User: The target is the intein N-terminal splicing region from Flavobacterium, possibly just one domain of it: MKTKITFLLLMIVSVTLYSFKQQTSPVLTLTNIKTNKSIKVCEKYNPDKIEALLGKAITLDKEILEKGEAPVFTFNYDGLVMEMQNDQMKLLTITNKKWKLNKFTIGVNVEDIAAVHEKHDAKFVRDRRFKVKNSKAVIFAQTDSEQKVTKLGVVF
The starting antibody Fv is: VH: EVQLVESGGSVVQPGRALRLSCAASGITLSTGYTYWVRQAPGKGLEWLGYISGKEGIIYYADSVKGRFTISRDNSKNTLYLQMNSLRIEDTAVYYCAKVIYDDDDEFTGKEVWGQGTTVTVSS VL: QSVLTQPRSVSGSPGQSVTISCTGTSSRIGLWDYASWYQQHPGKAPKFMIYDDDLRPSGVPDRFSGSKSGNTASLIISGLQAEDEADYYCSSDTPRGKMVFGGGTQLTVL

Backbone model:
């Protein structure tokens, strides 16, 4: 009797604590789930420091898309693409479970994101968009027919 | 019934300015995506830019950035395209288009286009 | 130059099927967005035909279908009819919110 009651109370406490973790910061953190290395994607970074923070990219491309503009740096990882310009993130996309954006990764129900973030206008049924509090950044989540996230990213 | 009507197209000389209007009925322009597209004679469609959201976030195509300005007057339910320093290559039919949302601000799978207004830039 | 490449023209006979392709021409096009398709008859505004790669707006016949694989979107028109003779444009939005159209494809029904 004591063991069953103690286990039930631990289960209830665990569910309660999990629910409170859903009320987190407006800051966007990209994390490699295996290594626990992370970056705060709304902050400025020298592009040379990205690989020190996240590890070596599969490819790193530098190109000038428009004459007279600063170069765009594109970091390609397995399941992650990041574009930077003027020491700022411009686009970030994850496509597998090696990465998470805050607590969210590929395969979560998109309604979990909707519970934390206010809706932003979208142009596609399977591309849900969300505001980031105190930022111009927009989260986008592409979904399958079961509302599971298949691509998750941020446009700055 | 949702309807968009473009107006203000005319024949003008290079270097002049022109303002196009897109008047909406049956839907408000104050939210969601509304955009301008042009089509030069015998050519394809070219997206020019859009306005989105209550905040009025605006993006421009690189080809017109700095010369064209998009604005919205919510009290008149009208989208504008201000075209400055017009060039011969700006000769086109100009369309506006509206992405249609439901009461929950979800895309309905519907997009409405106006019939277009013609701008001719010639000497 | 459009970053979405379409064939200039395709043709088919009534009752046949045709496929119109739309291929991204830069490394950035294949990472992001759903394709849309538009039909345009001469002198008319474009008509919205396919969205989210493969969904049809209300009122579009089911003989129009779409698909996307990698960097290539396809519009498939089965049971080809004379009124299908038109120009067809693909489009896609970039994640940064810019929209792009393909160069267009003239469909002739012989």
């Amino acid at each position: 009797m004591k063991t069953k009651i103690t286990f039930l109370l631990l289960m209830i406490v665990s569910v309660t604590l999990y629910s409170f973790k859903q009320q987190t910061s407006p800051v966007l953190t990209l994390t490699n789930i295996k290594t626990n290395k992370s970056i705060k994607v709304c902050e400025k970074y020298n592009p040379d420091k990205i690989e020190a923070l996240l590890g070596k990219a599969i490819t790193l491309d530098k190109e000038i898309l428009e004459k007279g503009e600063a170069p765009v740096f594109t970091f390609n990882y397995d399941g992650l693409v990041m574009e930077m310009q003027n020491d700022q993130m411009k686009l970030l996309t994850i496509t597998n479970k090696k990465w998470k954006l805050n607590k969210f990764t590929i395969g979560v129900n998109v309604e979990d994101i909707a519970a934390v973030h206010e809706k932003h206008d979208a142009k596609f049924v399977r591309d849900r968009r969300f505001k980031v509090k105190n930022s111009k950044a927009v989260i986008f989540a592409q979904t399958d027919s079961e509302q599971k996230v298949t691509k998750l990213g941020v446009v700055f | 019934e949702v309807q968009l009507v473009e107006s203000g197209g005319s024949v003008v000389q290079p270097g002049r300015a022109l303002r196009l209007s897109c008047a909406a009925s049956g839907i408000t322009l104050s939210t969601g995506y509304t955009y301008w597209v042009r089509q030069a004679p015998g050519k394809g469609l070219e997206w020019l830019g859009y306005i989105s959201g209550k905040e009025g976030i605006i993006y421009y195509a690189d080809s017109v950035k700095g010369r064209f300005t998009i604005s919205r007057d919510n009290s008149k339910n009208t989208l504008y395209l201000q075209m400055n320093s017009l060039r011969i290559e700006d000769t086109a039919v100009y369309y506006c288009a509206k992405v249609i949302y439901d009461d929950d601000d979800e895309f309905t799978g519907k997009e409405v286009w106006g019939q277009g207004t013609t701008v001719t830039v010639s000497s | 130059q459009s970053v979405l490449t379409q064939p200039r023209s395709v043709s088919g006979s009534p009752g046949q099927s045709v496929t119109i392709s739309c291929t991204g021409t830069s490394s950035r096009i294949g990472l992001w967005d759903y394709a849309s398709w538009y039909q345009q008859h001469p002198g008319k505004a474009p008509k919205f035909m396919i969205y989210d790669d493969d969904l049809r707006p209300s009122g579009v016949p089911d003989r129009f279908s779409g698909s996307k694989s990698g960097n290539t979107a396809s519009l498939i028109i089965s049971g080809l009819q004379a009124e299908d003779e038109a120009d067809y444009y693909c489009s896609s939005d970039t994640p940064r919110g810019k929209m792009v159209f393909g160069g267009g494809t003239q469909l002739t029904v012989l």
Where do they meet?

Model: The site covers the target's loop from K119 to R126 and strand residues including E83, L91, K131, F140 and Q142. Antibody residues carry HC or LC, for heavy or light chain, and are numbered sequentially along each chain; unprefixed residues are the target's. All structures and outcomes here are computed predictions, not experimental measurements.

User: What do HC F107→W and HC E111→Y do in the first round?

Model: The modelled interaction gets weaker. HC F107 in CDR-H3 packs against K123 and F124, while HC E111 has no steady contact. The variant cannot be placed confidently. Tryptophan may be too bulky here, but either substitution could be responsible.

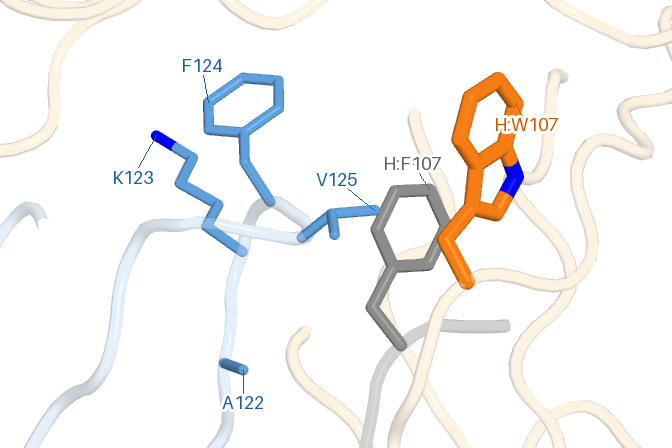
HC F107→W is shown near A122, K123, F124 and V125, with the old side chain gray, the new one orange and target residues blue. In every panel, a dashed line is a polar contact in that particular model; the text follows the consensus of the predictions, so the two can differ.

User: What about LC D52→W?

Model: Computed binding goes down. This CDR-L2 aspartate lies against F124, hydrogen-bonds to the backbone of V125 and R126, and forms a salt bridge with R126. Tryptophan yields no reliable pose, probably because a large neutral ring cannot replace that compact polar network.

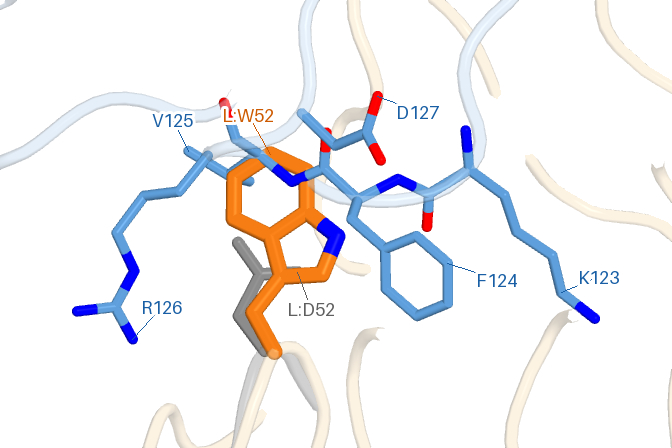
LC D52→W is laid onto the earlier design's pose, beside target residues K123 to D127.

User: How do HC G32→E and HC Y101→E fare?

Model: The pair underperforms in silico. HC G32 in CDR-H1 grazes D121, and HC Y101 in CDR-H3 hydrogen-bonds to the backbone of A122. Added negative charge near D121 could be unfavorable, though the variant's placement is too uncertain to tell.

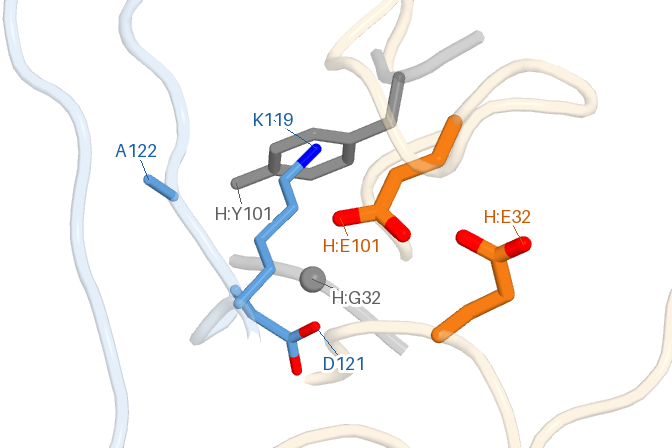
HC Y101→E and HC G32→E appear with K119, D121 and A122.

User: And HC Y35→D with LC P95→G?

Model: The predicted effect is negative, and no dependable pose emerges. HC Y35 in CDR-H1 only brushes K123, whereas LC P95 rests on L91 and F140. Glycine removes that nonpolar ring and may loosen CDR-L3, although the new aspartate could also contribute.

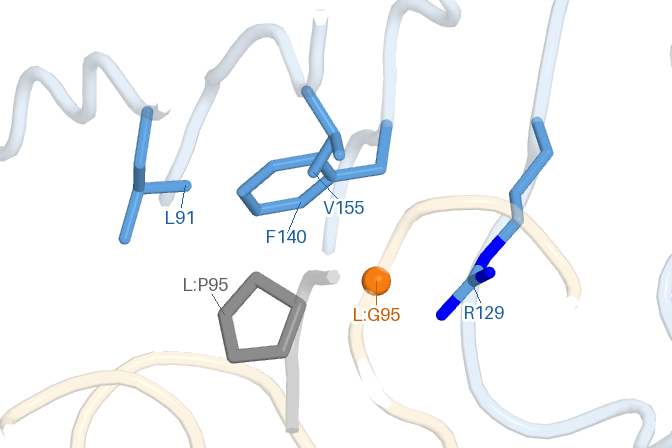
LC P95→G is drawn with L91, R129, F140 and V155.

User: What comes of HC G32→N and LC D93→F?

Model: This variant is inferior by the score. LC D93 in CDR-L3 sits against K123 and F124 and pairs with the lysine's charge, which phenylalanine cannot do. HC G32 again gains a side chain near D121, so crowding is another possibility. Without a trustworthy pose, neither explanation is settled.

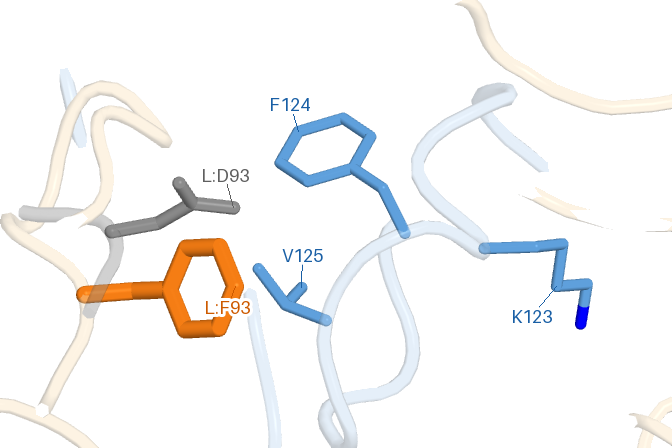
LC D93→F is shown beside K123, F124 and V125.

User: Next come HC Y101→N and HC F107→Y. What happens?

Model: Computed binding goes up, making this the best design so far. HC Y107 keeps the packing on K123 and F124 and also reaches V125. HC N101 gives up the hydrogen bond to A122 and makes no steady contact. Elsewhere, LC D33 gains a hydrogen bond to Q142, while LC R96 leaves K90 and HC D105 comes near the like-charged D121. The wider aromatic contact plausibly helps, but the substitutions share the credit, and both carry forward.

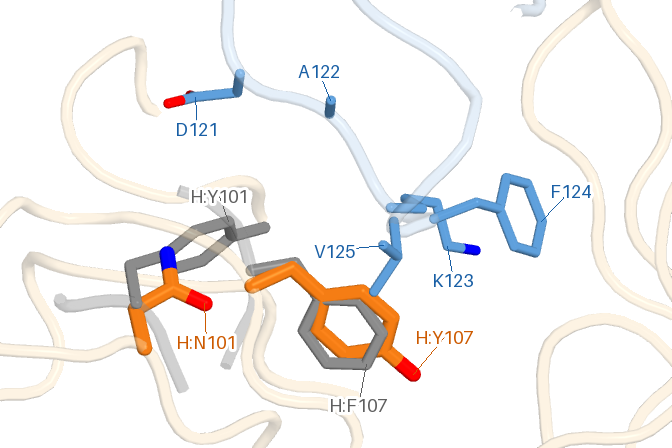
HC F107→Y and HC Y101→N appear with target residues D121 to V125.

User: On that design, what do HC S52→N and HC E55→Q do?

Model: The modelled interaction gets much weaker, with no credible pose. In CDR-H2, HC S52 hydrogen-bonds to D121, while HC E55 lies against H120 and D121 and forms a salt bridge with K131. Glutamine removes a like-charge encounter with D121 but also that bridge, and asparagine may fit less well than the small serine.

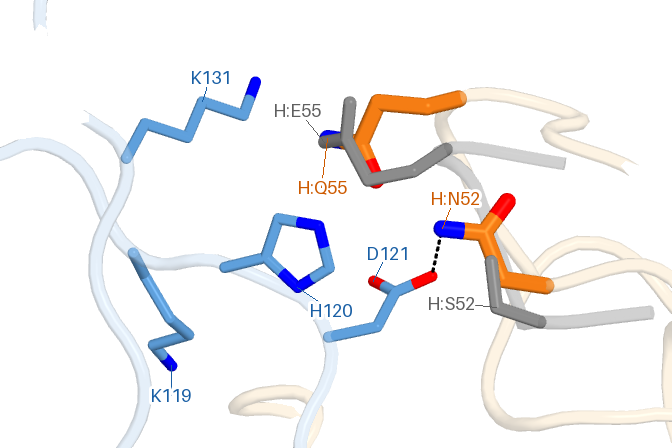
HC E55→Q and HC S52→N are drawn with K119, H120, D121 and K131.

User: How about LC D53→E and LC M99→L?

Model: They underperform the best design so far in silico, and the pose becomes uncertain. LC D53 in CDR-L2 has no steady contact, and LC M99 in CDR-L3 only skims K123. The contacts do not explain why these conservative substitutions fare worse.

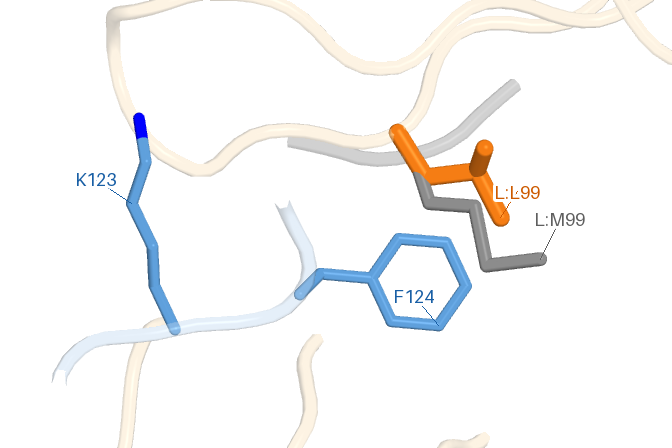
LC M99→L is shown near K123 and F124.

User: What follows from HC Y33→T and HC G53→V?

Model: Predicted binding goes down. HC Y33 in CDR-H1 spans D121, A122 and K123; threonine keeps only K123, adding a hydrogen bond to its backbone. Valine in CDR-H2 loses the backbone hydrogen bond from HC G53 to D121. The pose shifts, and HC D105 and HC E106 lose their bonds to K119. New contacts with F124 and Q142 apparently do not compensate.

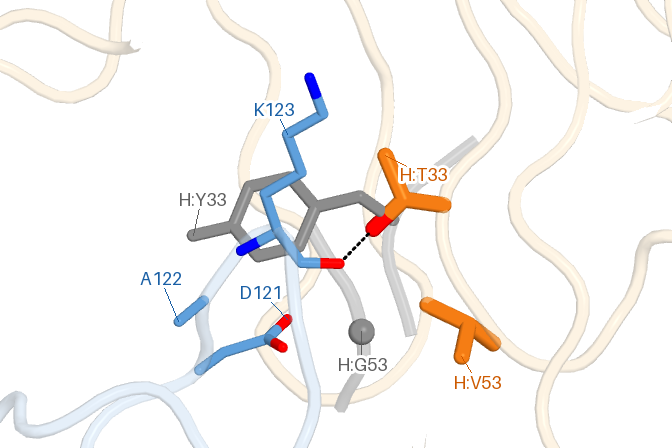
HC Y33→T and HC G53→V appear beside D121, A122 and K123.

User: What does LC D33→N do?

Model: The predicted effect is positive, so it is kept in the best design so far. This CDR-L1 residue loses a salt bridge with K151, but still hydrogen-bonds to Q142, adds a hydrogen bond to D127 and packs against F124. An amide can donate a hydrogen bond to D127 where a carboxylate would be repelled, which likely explains the gain. LC W32 also picks up F140 and LC L55 picks up R126, while LC R96 loses a salt bridge with E83.

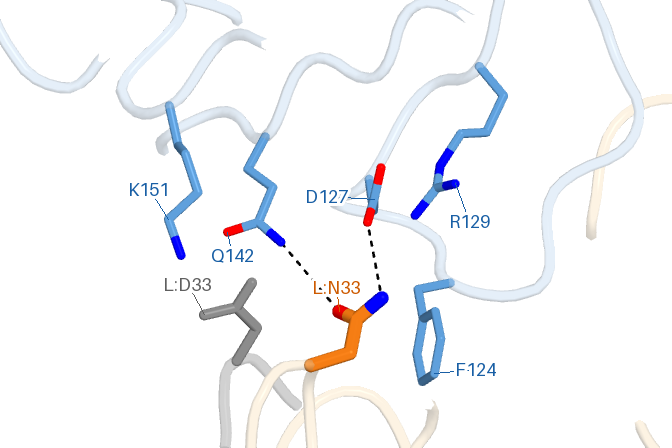
LC D33→N is drawn with F124, D127, R129, Q142 and K151.

User: And HC S52→Y with LC L55→W?

Model: By the score, this pair is inferior. The tyrosine packs on H120 instead of the serine's partner, D121. The tryptophan in CDR-L2 keeps R126 and adds V125, and further contacts appear with D121 and K90. The contacts give no clear cause, though both replacements tried for HC S52 are larger and occur in poorer variants.

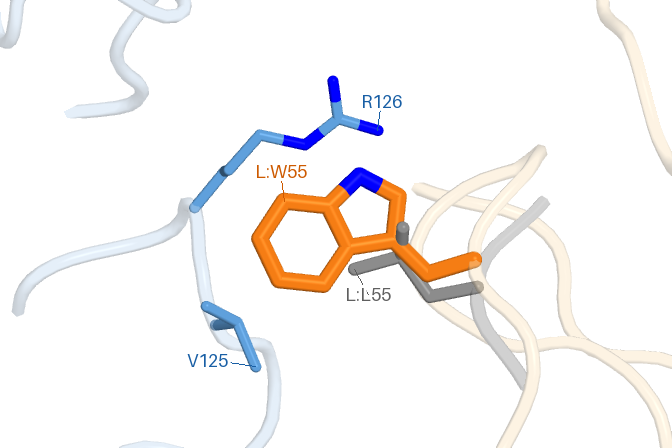
LC L55→W is shown with V125 and R126.

User: What about HC N101→D and LC W32→M?

Model: The modelled interaction weakens. Neither residue at HC 101 has a steady contact. LC W32 in CDR-L1 covers L91 and F140, and methionine holds neither, suggesting that this patch suits a broad ring. The pose also shifts, breaking the bonds of HC D104 and HC E106 to K119, and the added charge may play a part.

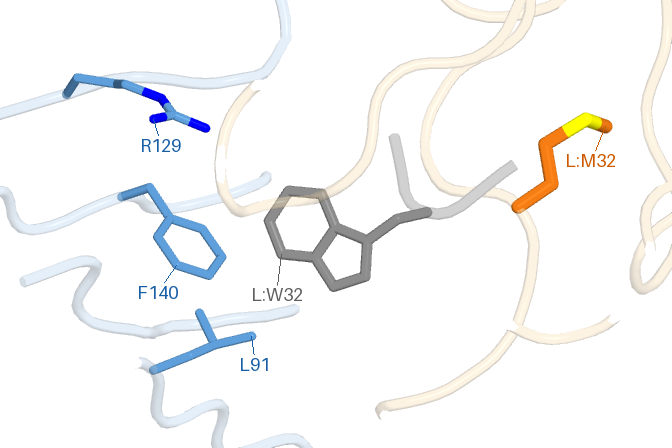
LC W32→M appears with L91, R129 and F140.

User: How do HC E55→D and LC G97→L fare?

Model: Together they outperform the best design so far in silico, and both carry forward. The shorter aspartate keeps the K131 salt bridge, sheds some packing, and no longer puts its charge close to D121. In CDR-L3, glycine only grazes K123, whereas leucine packs against the nonpolar V138 and V155. Salt bridges also form from HC E106 to R128 and from LC D93 to R129. Either substitution, or both, could drive the gain.

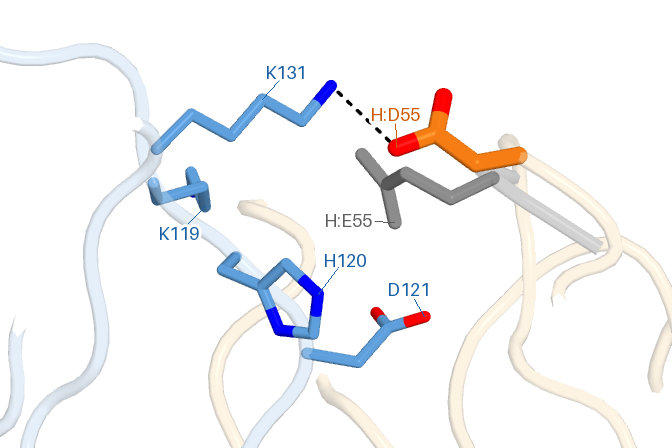
HC E55→D is drawn with K119, H120, D121 and K131.

User: What happens with LC R28→Y?

Model: Computed binding drops sharply. This CDR-L1 arginine forms salt bridges with E63 and E83, while tyrosine finds no steady partner. The pose shifts, losing contacts that include HC Y50 on K123 and HC E106 with R128, though others form. The positive charge appears to anchor this edge of the interface.

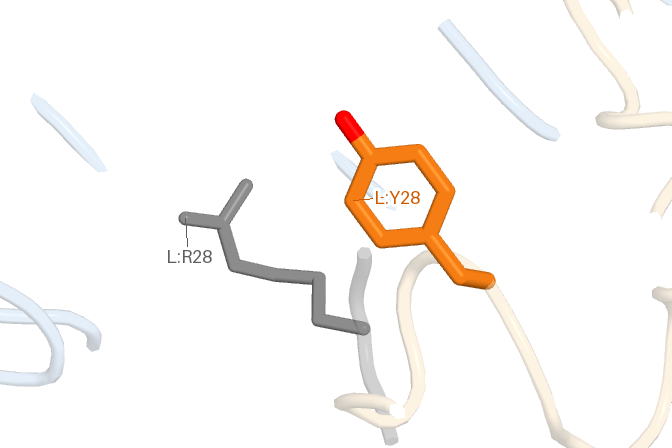
LC R28→Y is shown with the old binder laid onto the new pose, with no target residue near enough to be drawn.

User: Which design is best overall?

Model: The one carrying HC E55→D, HC Y101→N, HC F107→Y, LC D33→N and LC G97→L. Its predicted binding is far stronger than the start's, and its modelled interface is moderately confident.
Its sequence is: VH: EVQLVESGGSVVQPGRALRLSCAASGITLSTGYTYWVRQAPGKGLEWLGYISGKDGIIYYADSVKGRFTISRDNSKNTLYLQMNSLRIEDTAVYYCAKVINDDDDEYTGKEVWGQGTTVTVSS VL: QSVLTQPRSVSGSPGQSVTISCTGTSSRIGLWNYASWYQQHPGKAPKFMIYDDDLRPSGVPDRFSGSKSGNTASLIISGLQAEDEADYYCSSDTPRLKMVFGGGTQLTVL

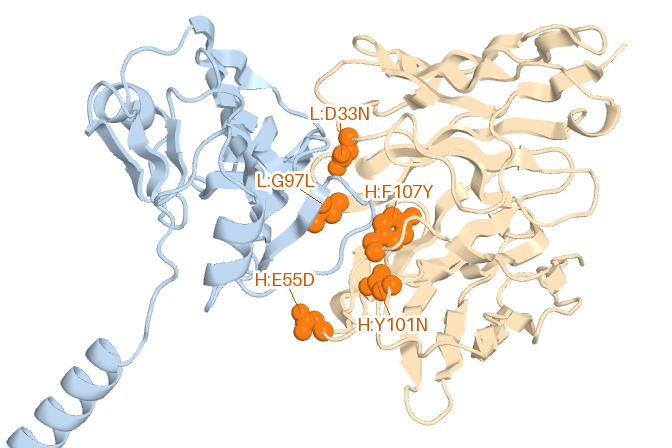
The whole final complex is shown with the target pale blue, the binder pale orange and side chains that differ from the start as orange spheres.

User: So what does this target want from a binder?

Model: The predictions favor aromatic rings along the D121 to V125 stretch, from HC Y33, HC Y107 and LC Y34, and acids facing the surrounding basic residues: LC D52 and LC D54 at R126, LC D93 at K123 and R129, HC D55 at K131, and HC E106 at K119 and R128. They favor a positive charge at LC 28 for E63 and E83, a neutral amide at LC 33 for D127 and Q142, and nonpolar side chains at LC 32, 95 and 97 for L91, F140, V138 and V155.

The single substitutions give the clearest evidence: keep LC R28 and LC D52, and prefer asparagine to aspartate at LC 33. More tentatively, since these come from paired substitutions, the predictions argue against enlarging HC G32, HC S52 or HC G53, adding acids near D121, neutralizing HC 55 or LC 93, and removing the rings of HC Y33, LC W32 or LC P95.